A surface crowded with glutamates and aspartates is awkward to grip, because its carboxylates are content in water and a binder must repay them for any water it displaces. The site considered here, on spermine/spermidine acetyltransferase, spreads such groups over strands and loops, with a few aromatic rings and lysines among them. No binder described here has been made or tested, and all structures and binding effects are predictions.

The target sequence is: MKLRICEITIENRHEIANLKVTEEQHKFIESTVEDCLGDAETTYKKDAISVGLYDGDTPIGYAMYGWFEEEEKAVYLNQFVIDSACQGKGYAKPLLRLLMDHFKTEYNCKVMYLSIHPENKLAQKLYESIGFHLTGEIEDEWLHGKGFIMKRMLN

The 63-residue starting minibinder is: NSPYEYVLRVRFRNPAGRVRVHDYPTGSADPLTPADKEAILRQFRRDFPGAEVLEAKAILREK

The predicted pose of the binder on its target:
Amino acid sequence: MKLRICEITIENRHEIANLKVTEEQHKFIESTVEDCLGDAETTYKKDAISVGLYDGDTPIGYAMYGWFEEEEKAVYLNQFVIDSACQGKGYAKPLLRLLMDHFKTEYNCKVMYLSIHPENKLAQKLYESIGFHLTGEIEDEWLHGKGFIMKRMLN
Amino acid sequence: NSPYEYVLRVRFRNPAGRVRVHDYPTGSADPLTPADKEAILRQFRRDFPGAEVLEAKAILREK
Repeated sequence: MKLRICEITIENRHEIANLKVTEEQHKFIESTVEDCLGDAETTYKKDAISVGLYDGDTPIGYAMYGWFEEEEKAVYLNQFVIDSACQGKGYAKPLLRLLMDHFKTEYNCKVMYLSIHPENKLAQKLYESIGFHLTGEIEDEWLHGKGFIMKRMLN
Repeated sequence: NSPYEYVLRVRFRNPAGRVRVHDYPTGSADPLTPADKEAILRQFRRDFPGAEVLEAKAILREK
């Protein structure tokens, strides 16, 4: 594995936008990667960052993160997607560790937050296995129900 | 009576360009209506003049 975080450029945008989620994941992830890229370019602009996740020259995933909060030195991971063809190959934990190191070194972040669908027990177990825990707080987005907030220190 | 309450969690950019978060607890487990959110955001604008609201989410939490 030669895992890398890459900027989205004119040259790679198309291959990242074409990454796919499984039908099973679509239950919990309502946006396509192309939708997330559009949101980052228009709605979020400087407040969220989209990146491609690569193994060597092969695009394997996508992440969107930001809202770098100053008081806690916090980052929010809004999206984390591994392409459907690349799932089950052991990419998830190494990619999340790469992102955590990136947040620590490039953004001086001390804490990382994310939200998961209450029924997504697989994702919850994945994040717990790398040091996240449920905060007990629940996001309540009226169209999509609830999201469980998880937190990890980046020390 | 409930051990839970809704909070409006406001994420904002201050006039210095830095992102901050401020919570407005309601003391009630009744979900926030749009009118409730707007009233709290009016208070937010008084508390944080010149701030740009980036996001305002209803959070259910233990008191």

The binder presents three strands to the site, the third pairing its backbone with the target's Ile138 and Asp140. Each mutant is built from and compared with the working design, the best so far, which at first is the starting sequence. Substituted residues always belong to the binder, and the residues they touch to the target.

Ile59, on the third strand, packs against Glu137 and Glu139. Does predicted binding rise after changing isoleucine 59 to alanine? No, it falls steeply, and no reliable bound structure emerges. A lone methyl group is probably too small to cover the glutamates' carbon stems.

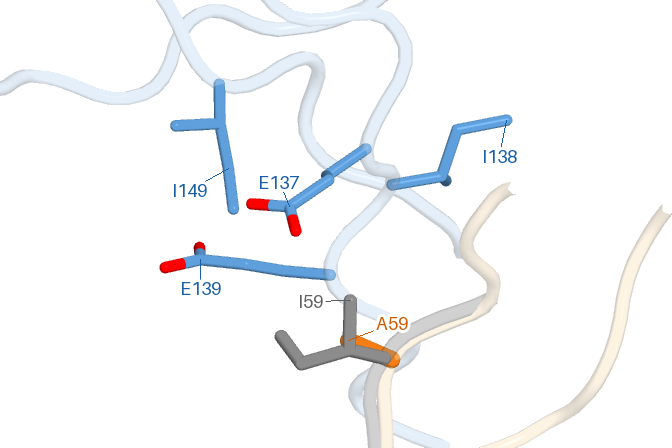
Isoleucine 59 to alanine, overlaid on the earlier pose near Glu137 and Glu139, with the old side chain gray, the new one orange and target residues blue. Dashes in these pictures mark polar contacts in a single prediction; only those that persist from model to model count as bonds in the text.

Arg13, on the first strand, forms a salt bridge with Asp47 while lying near the like charge of Lys46. How does changing arginine 13 to glycine affect the predicted favourability of binding? It goes far down, leaving the docking uncertain. Losing the bridge may outweigh any relief from repulsion, and glycine can also loosen a strand.

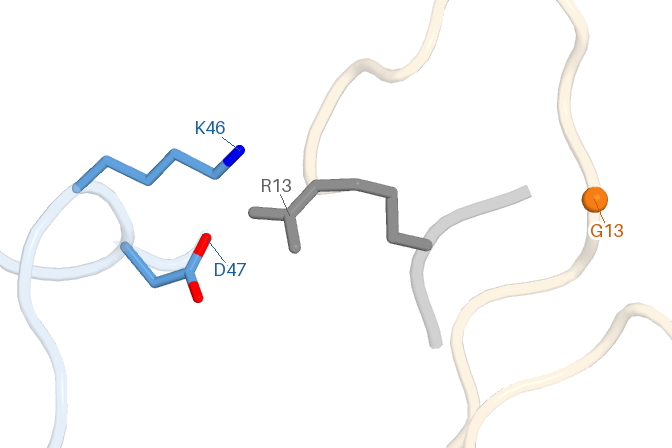
Arginine 13 to glycine, overlaid on the earlier pose near Lys46 and Asp47.

On the third strand, Ala58 and Leu60 make the backbone hydrogen bonds to Asp140 and Ile138, while Arg61 grazes Glu137. What is your verdict on alanine 58 to isoleucine, leucine 60 to serine and arginine 61 to alanine together: help, hindrance or neither? A severe hindrance, by prediction, with no dependable complex. The strand pairing may be disturbed, though no one substitution can be blamed.

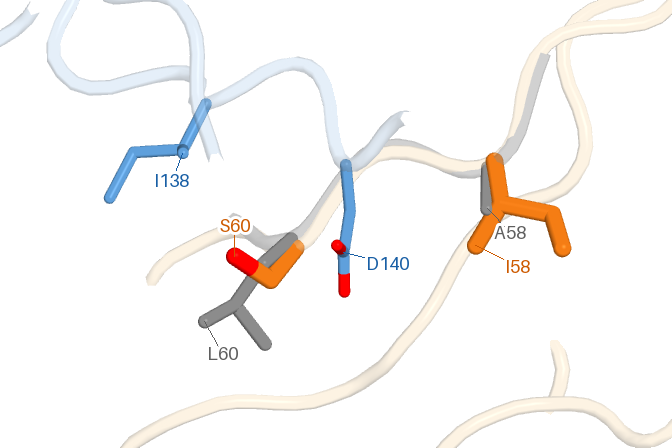
Alanine 58 to isoleucine and leucine 60 to serine, overlaid on the earlier pose near Ile138 and Asp140.

Consider arginine 11 to glutamate, arginine 13 to glutamine and alanine 58 to glutamate, replacing residues that touch Trp67, Asp47 and Asp140, respectively. Does this raise, lower or preserve binding? It is predicted to lower it greatly, and the binder finds no settled position. Removing two positive charges and adding two negative ones plausibly repels this acidic surface.

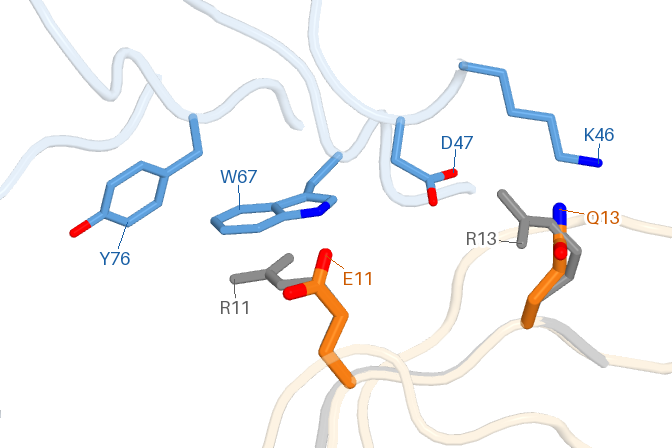
Arginine 11 to glutamate and arginine 13 to glutamine, overlaid on the earlier pose near Asp47 and Trp67.

Val21, on the second strand, rests against Glu69. Is the valine 21 to leucine mutant a poorer binder than the working design? No, it is modelled as roughly equivalent, and valine stays. Leucine reaches Phe68 and Glu70 instead, and the binder's Val19 gains a backbone hydrogen bond to Glu69, but other packing on this target loop is lost. The gains and losses seem to cancel.

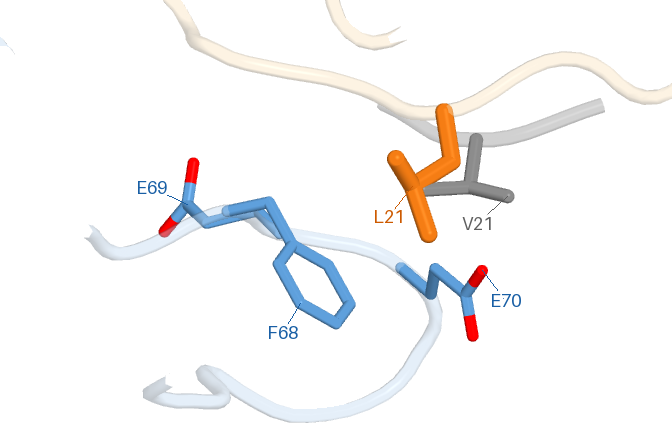
Valine 21 to leucine, with Phe68, Glu69 and Glu70.

Would isoleucine 59 to methionine, at the position covering Glu137 and Glu139, be a step backward? Yes, predicted binding worsens. Methionine keeps Glu139 and reaches Ile149 but leaves Glu137. A flexible, unbranched chain may hold the strand less firmly than one branched at its beta carbon.

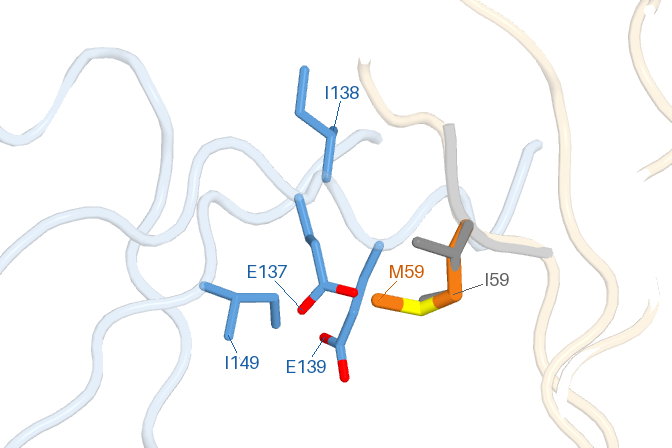
Isoleucine 59 to methionine, with Glu137, Glu139 and Ile149.

The binder's Arg46 sits on its helix and has no lasting contact with the target. Does binding rise after changing arginine 46 to alanine? No, the prediction stays about flat, and arginine is retained. Alanine makes no steady contact either, so despite some reshuffling around the target's Glu69, this charge appears too remote to matter.

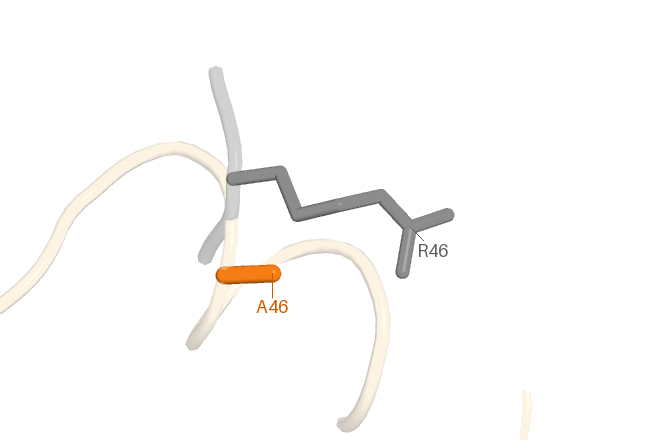
Arginine 46 to alanine, with no target residue close enough to draw.

Along the first strand, Arg9 pairs with Glu137, Arg11 lies on Trp67 and Arg13 pairs with Asp47. How does binding respond to arginine 9 to lysine, arginine 11 to alanine and arginine 13 to leucine combined? Its computed favourability drops sharply, and no trustworthy arrangement is found. The strand loses two charges and all three guanidinium groups, a likely cost that cannot be divided among the positions.

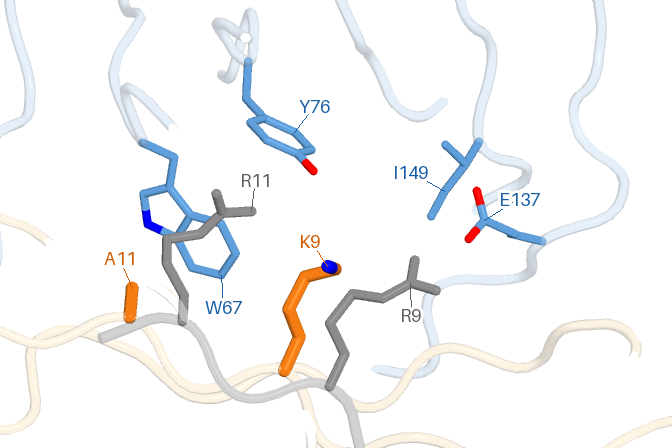
Arginine 11 to alanine and arginine 9 to lysine, with Trp67, Tyr76 and Glu137.

Is arginine 13 to asparagine, again replacing the partner of Asp47, a help, a hindrance or neither? A major predicted hindrance, with the binder's placement unresolved. Asparagine is polar but short and neutral, so together with the glycine result this suggests a need for arginine's reach or charge.

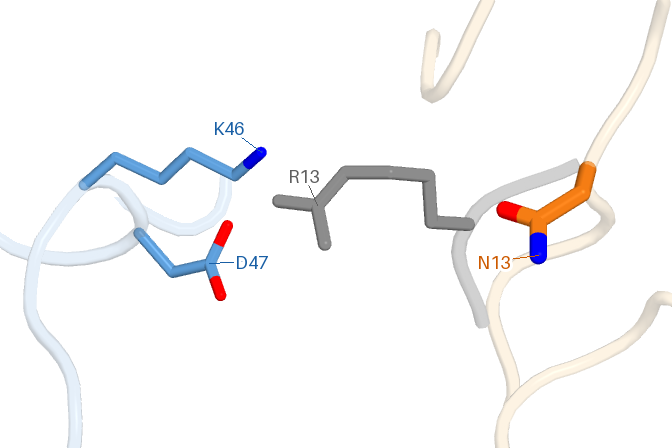
Arginine 13 to asparagine, overlaid on the earlier pose near Lys46 and Asp47.

Arg11 packs on Trp67, Leu54 of the third strand on Asp47, and Ile59 on Glu137 and Glu139. Do arginine 11 to aspartate, leucine 54 to lysine and isoleucine 59 to tyrosine jointly raise, lower or preserve binding? They lower it markedly in the model, which gives no convincing complex. An acid near acids and a bulky ring at 59 are both suspects.

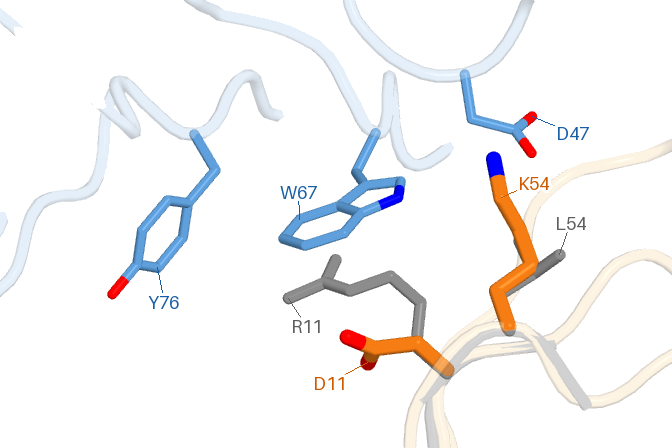
Arginine 11 to aspartate and leucine 54 to lysine, overlaid on the earlier pose near Asp47 and Trp67.

Arg20, on the second strand, brushes Glu69, Glu70 and Glu71, while Leu60 pairs with Ile138 and Arg61 skims Glu137. Is a mutant with arginine 20 to lysine, leucine 60 to phenylalanine and arginine 61 to glutamate a poorer binder? Yes, it is predicted to be much poorer, with no clear docking. The charge reversal near Glu137 could contribute, but it is not tested alone.

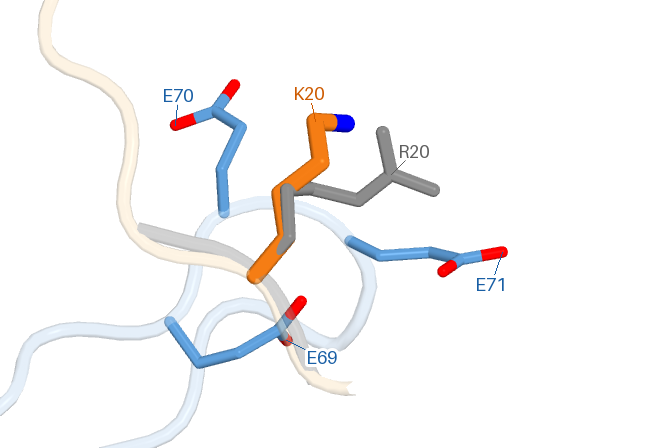
Arginine 20 to lysine, overlaid on the earlier pose near Glu69, Glu70 and Glu71.

Leu54 leans on Asp47. Would leucine 54 to threonine be a step backward? No, in the prediction it is more like standing still, so leucine remains. Threonine also packs on Asp47, suggesting that this contact does not require a large hydrophobic group.

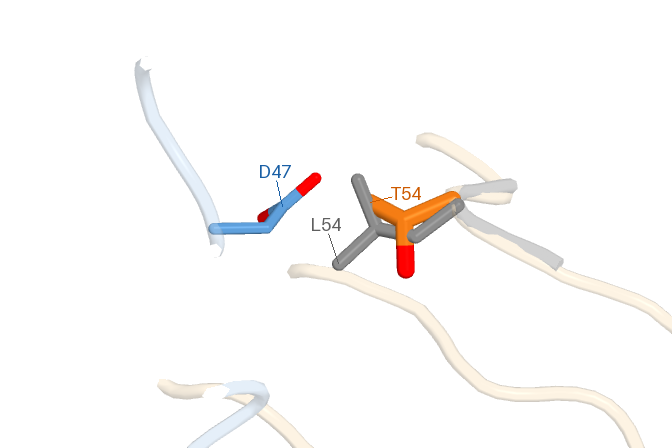
Leucine 54 to threonine, with Asp47.

Lys57, on the third strand, lies against Glu139 and Glu141 and forms a salt bridge with the former. Does binding rise after changing lysine 57 to glutamate? No, it is expected to fall heavily, and the complex cannot be placed with confidence. The substitution presumably turns attraction into repulsion right beside the paired strands.

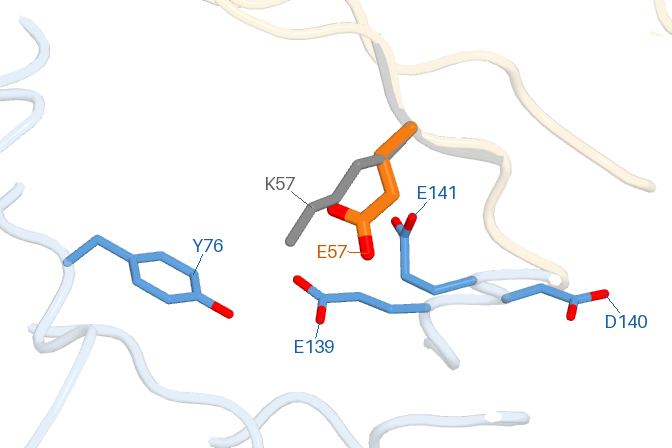
Lysine 57 to glutamate, overlaid on the earlier pose near Glu139 and Glu141.

How is the favourability of binding affected by isoleucine 59 to valine, which trims one carbon from the side chain lying on Glu137 and Glu139? It goes up in the model, and this mutant becomes the working design. Valine packs on Glu137 alone. The binder's Arg11 shifts from packing on Trp67 to Phe68 and gains a salt bridge with Asp47, while its Arg9 also meets Phe68. Unlike alanine and methionine, valine keeps the beta branch, and its smaller size may let the sheet settle differently.

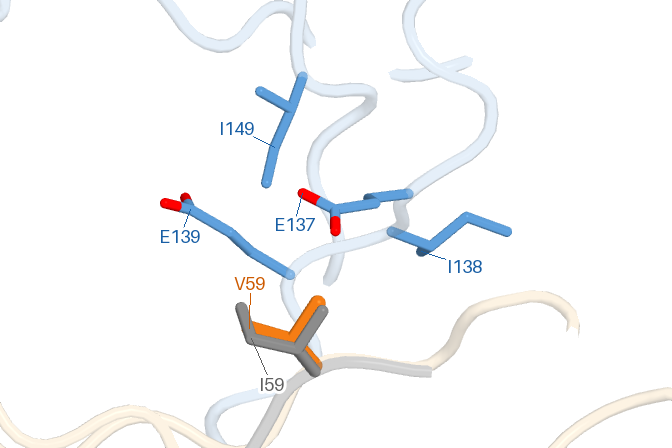
Isoleucine 59 to valine, with Glu137, Glu139 and Ile149.

Asn14, on the first strand, has no steady partner, Ala58 pairs with Asp140, and Val59 touches Glu137. What is your verdict on asparagine 14 to aspartate, alanine 58 to serine and valine 59 to isoleucine together? A predicted help, and all three are carried into the working design. Ser58 keeps the backbone pairing and adds hydrogen bonds to Glu141 and to the backbone of Asp140. Ile59 regains Glu139, the binder's Arg11 returns to Trp67, and Asp14 makes no lasting contact. Serine's extra bonds are an attractive explanation, but no mutant isolates them.

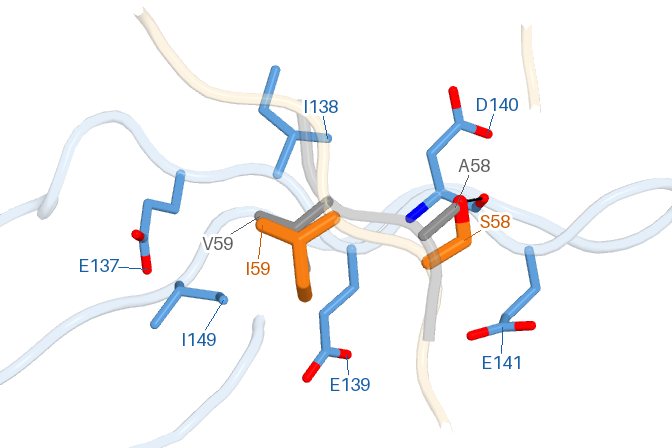
Alanine 58 to serine and valine 59 to isoleucine, with Glu137, Glu139, Asp140 and Glu141.

Consider arginine 11 to methionine, where the arginine now both bridges to Asp47 and packs on Trp67. Does it raise, lower or preserve binding? It roughly preserves predicted binding, and arginine is kept. Methionine gives up the bridge but packs on Trp67 and Tyr76, so added aromatic contact may compensate for the charge.

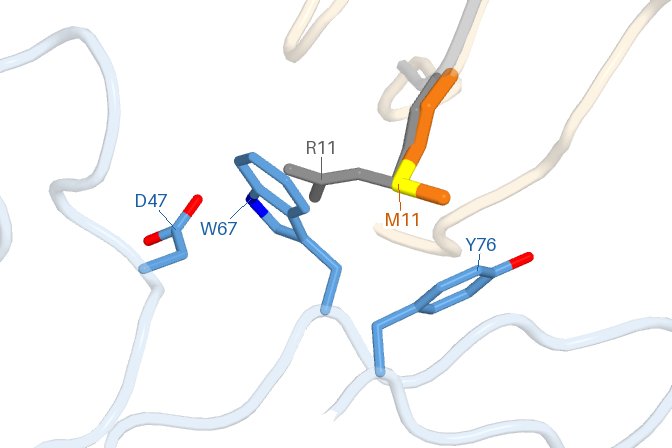
Arginine 11 to methionine, with Asp47, Trp67 and Tyr76.

Arg9 holds its salt bridge with Glu137. Is the arginine 9 to asparagine mutant a poorer binder? Yes, far poorer by prediction. Asparagine finds no steady partner, probably lacking both the length and the charge to engage the glutamate.

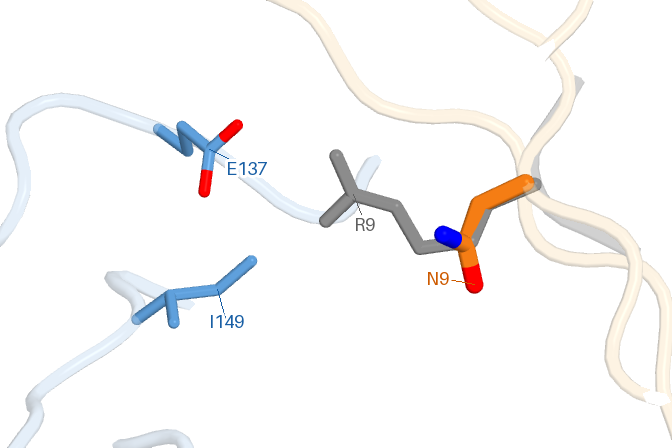
Arginine 9 to asparagine, with Glu137 and Ile149.

Arg20 lightly touches Glu69, Lys57 bridges to Glu139, and Leu60 pairs with Ile138. Would arginine 20 to alanine, lysine 57 to arginine and leucine 60 to arginine together be a step backward? Yes, modelled binding worsens. Yet Ala20 still grazes Glu69, Arg57 keeps the bridge, and Arg60 keeps the pairing while adding packing on Ile138. The contacts do not explain the decline.

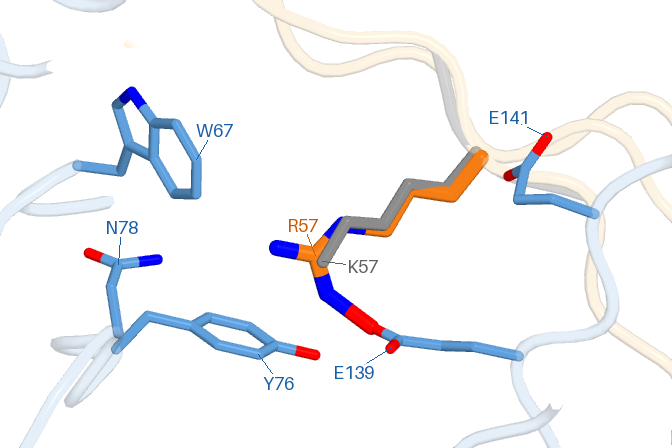
Lysine 57 to arginine, with Glu139 and Glu141.

Arg11 engages Asp47 and Trp67, Lys57 engages Glu139, and Ile59 covers Glu137 and Glu139. Does binding rise after arginine 11 to threonine, lysine 57 to glutamine and isoleucine 59 to alanine? No, it is predicted to plunge, leaving no credible bound structure. Alanine at 59 was very costly alone in the starting design, and removing two salt bridges may add to the damage.

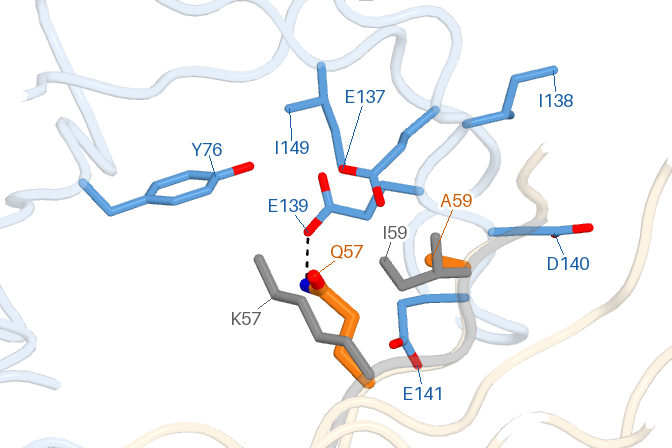
Lysine 57 to glutamine and isoleucine 59 to alanine, overlaid on the earlier pose near Glu137 and Glu139.

The best design overall differs from the start by asparagine 14 to aspartate and alanine 58 to serine, position 59 having returned to isoleucine. It has a confidently modelled interface and is predicted to bind far better than the start.

Its sequence is: NSPYEYVLRVRFRDPAGRVRVHDYPTGSADPLTPADKEAILRQFRRDFPGAEVLEAKSILREK

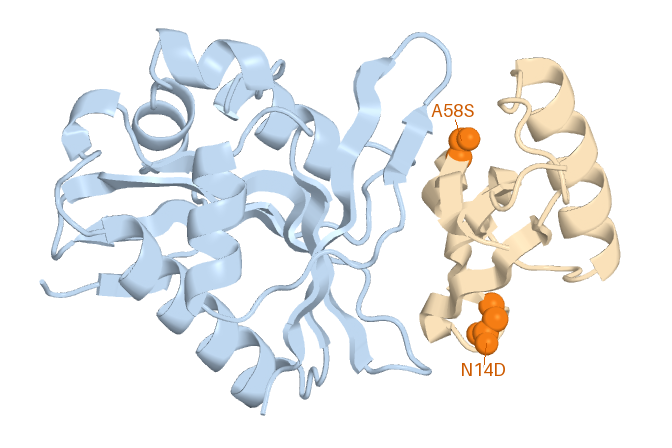
The final complex, with the target pale blue, the binder pale orange and the side chains that differ from the start as orange spheres.

For this target, the predictions favor a binder strand that pairs through positions 58 and 60 with the target's Asp140 and Ile138. Between them, position 59 suits a beta-branched hydrophobic residue, isoleucine or valine. Serine at 58 offers extra hydrogen bonds, although its benefit is seen only in combination.

Around that strand, the predictions favor long, positive side chains: Arg9 for the target's Glu137 and Lys57 for its Glu139. Arg13 is also worth keeping, even though its starting bridge to the target's Asp47 is not among the final contacts. Position 11 accepts arginine or methionine against the target's Trp67, and positions 21, 46 and 54 tolerate the alternatives tried. The substitutions to avoid are an acid at 57, short neutral residues at 9 or 13, and alanine or methionine at 59. Acids at 11, 58 and 61 also deserve caution, though they appear only in mutants with several changes.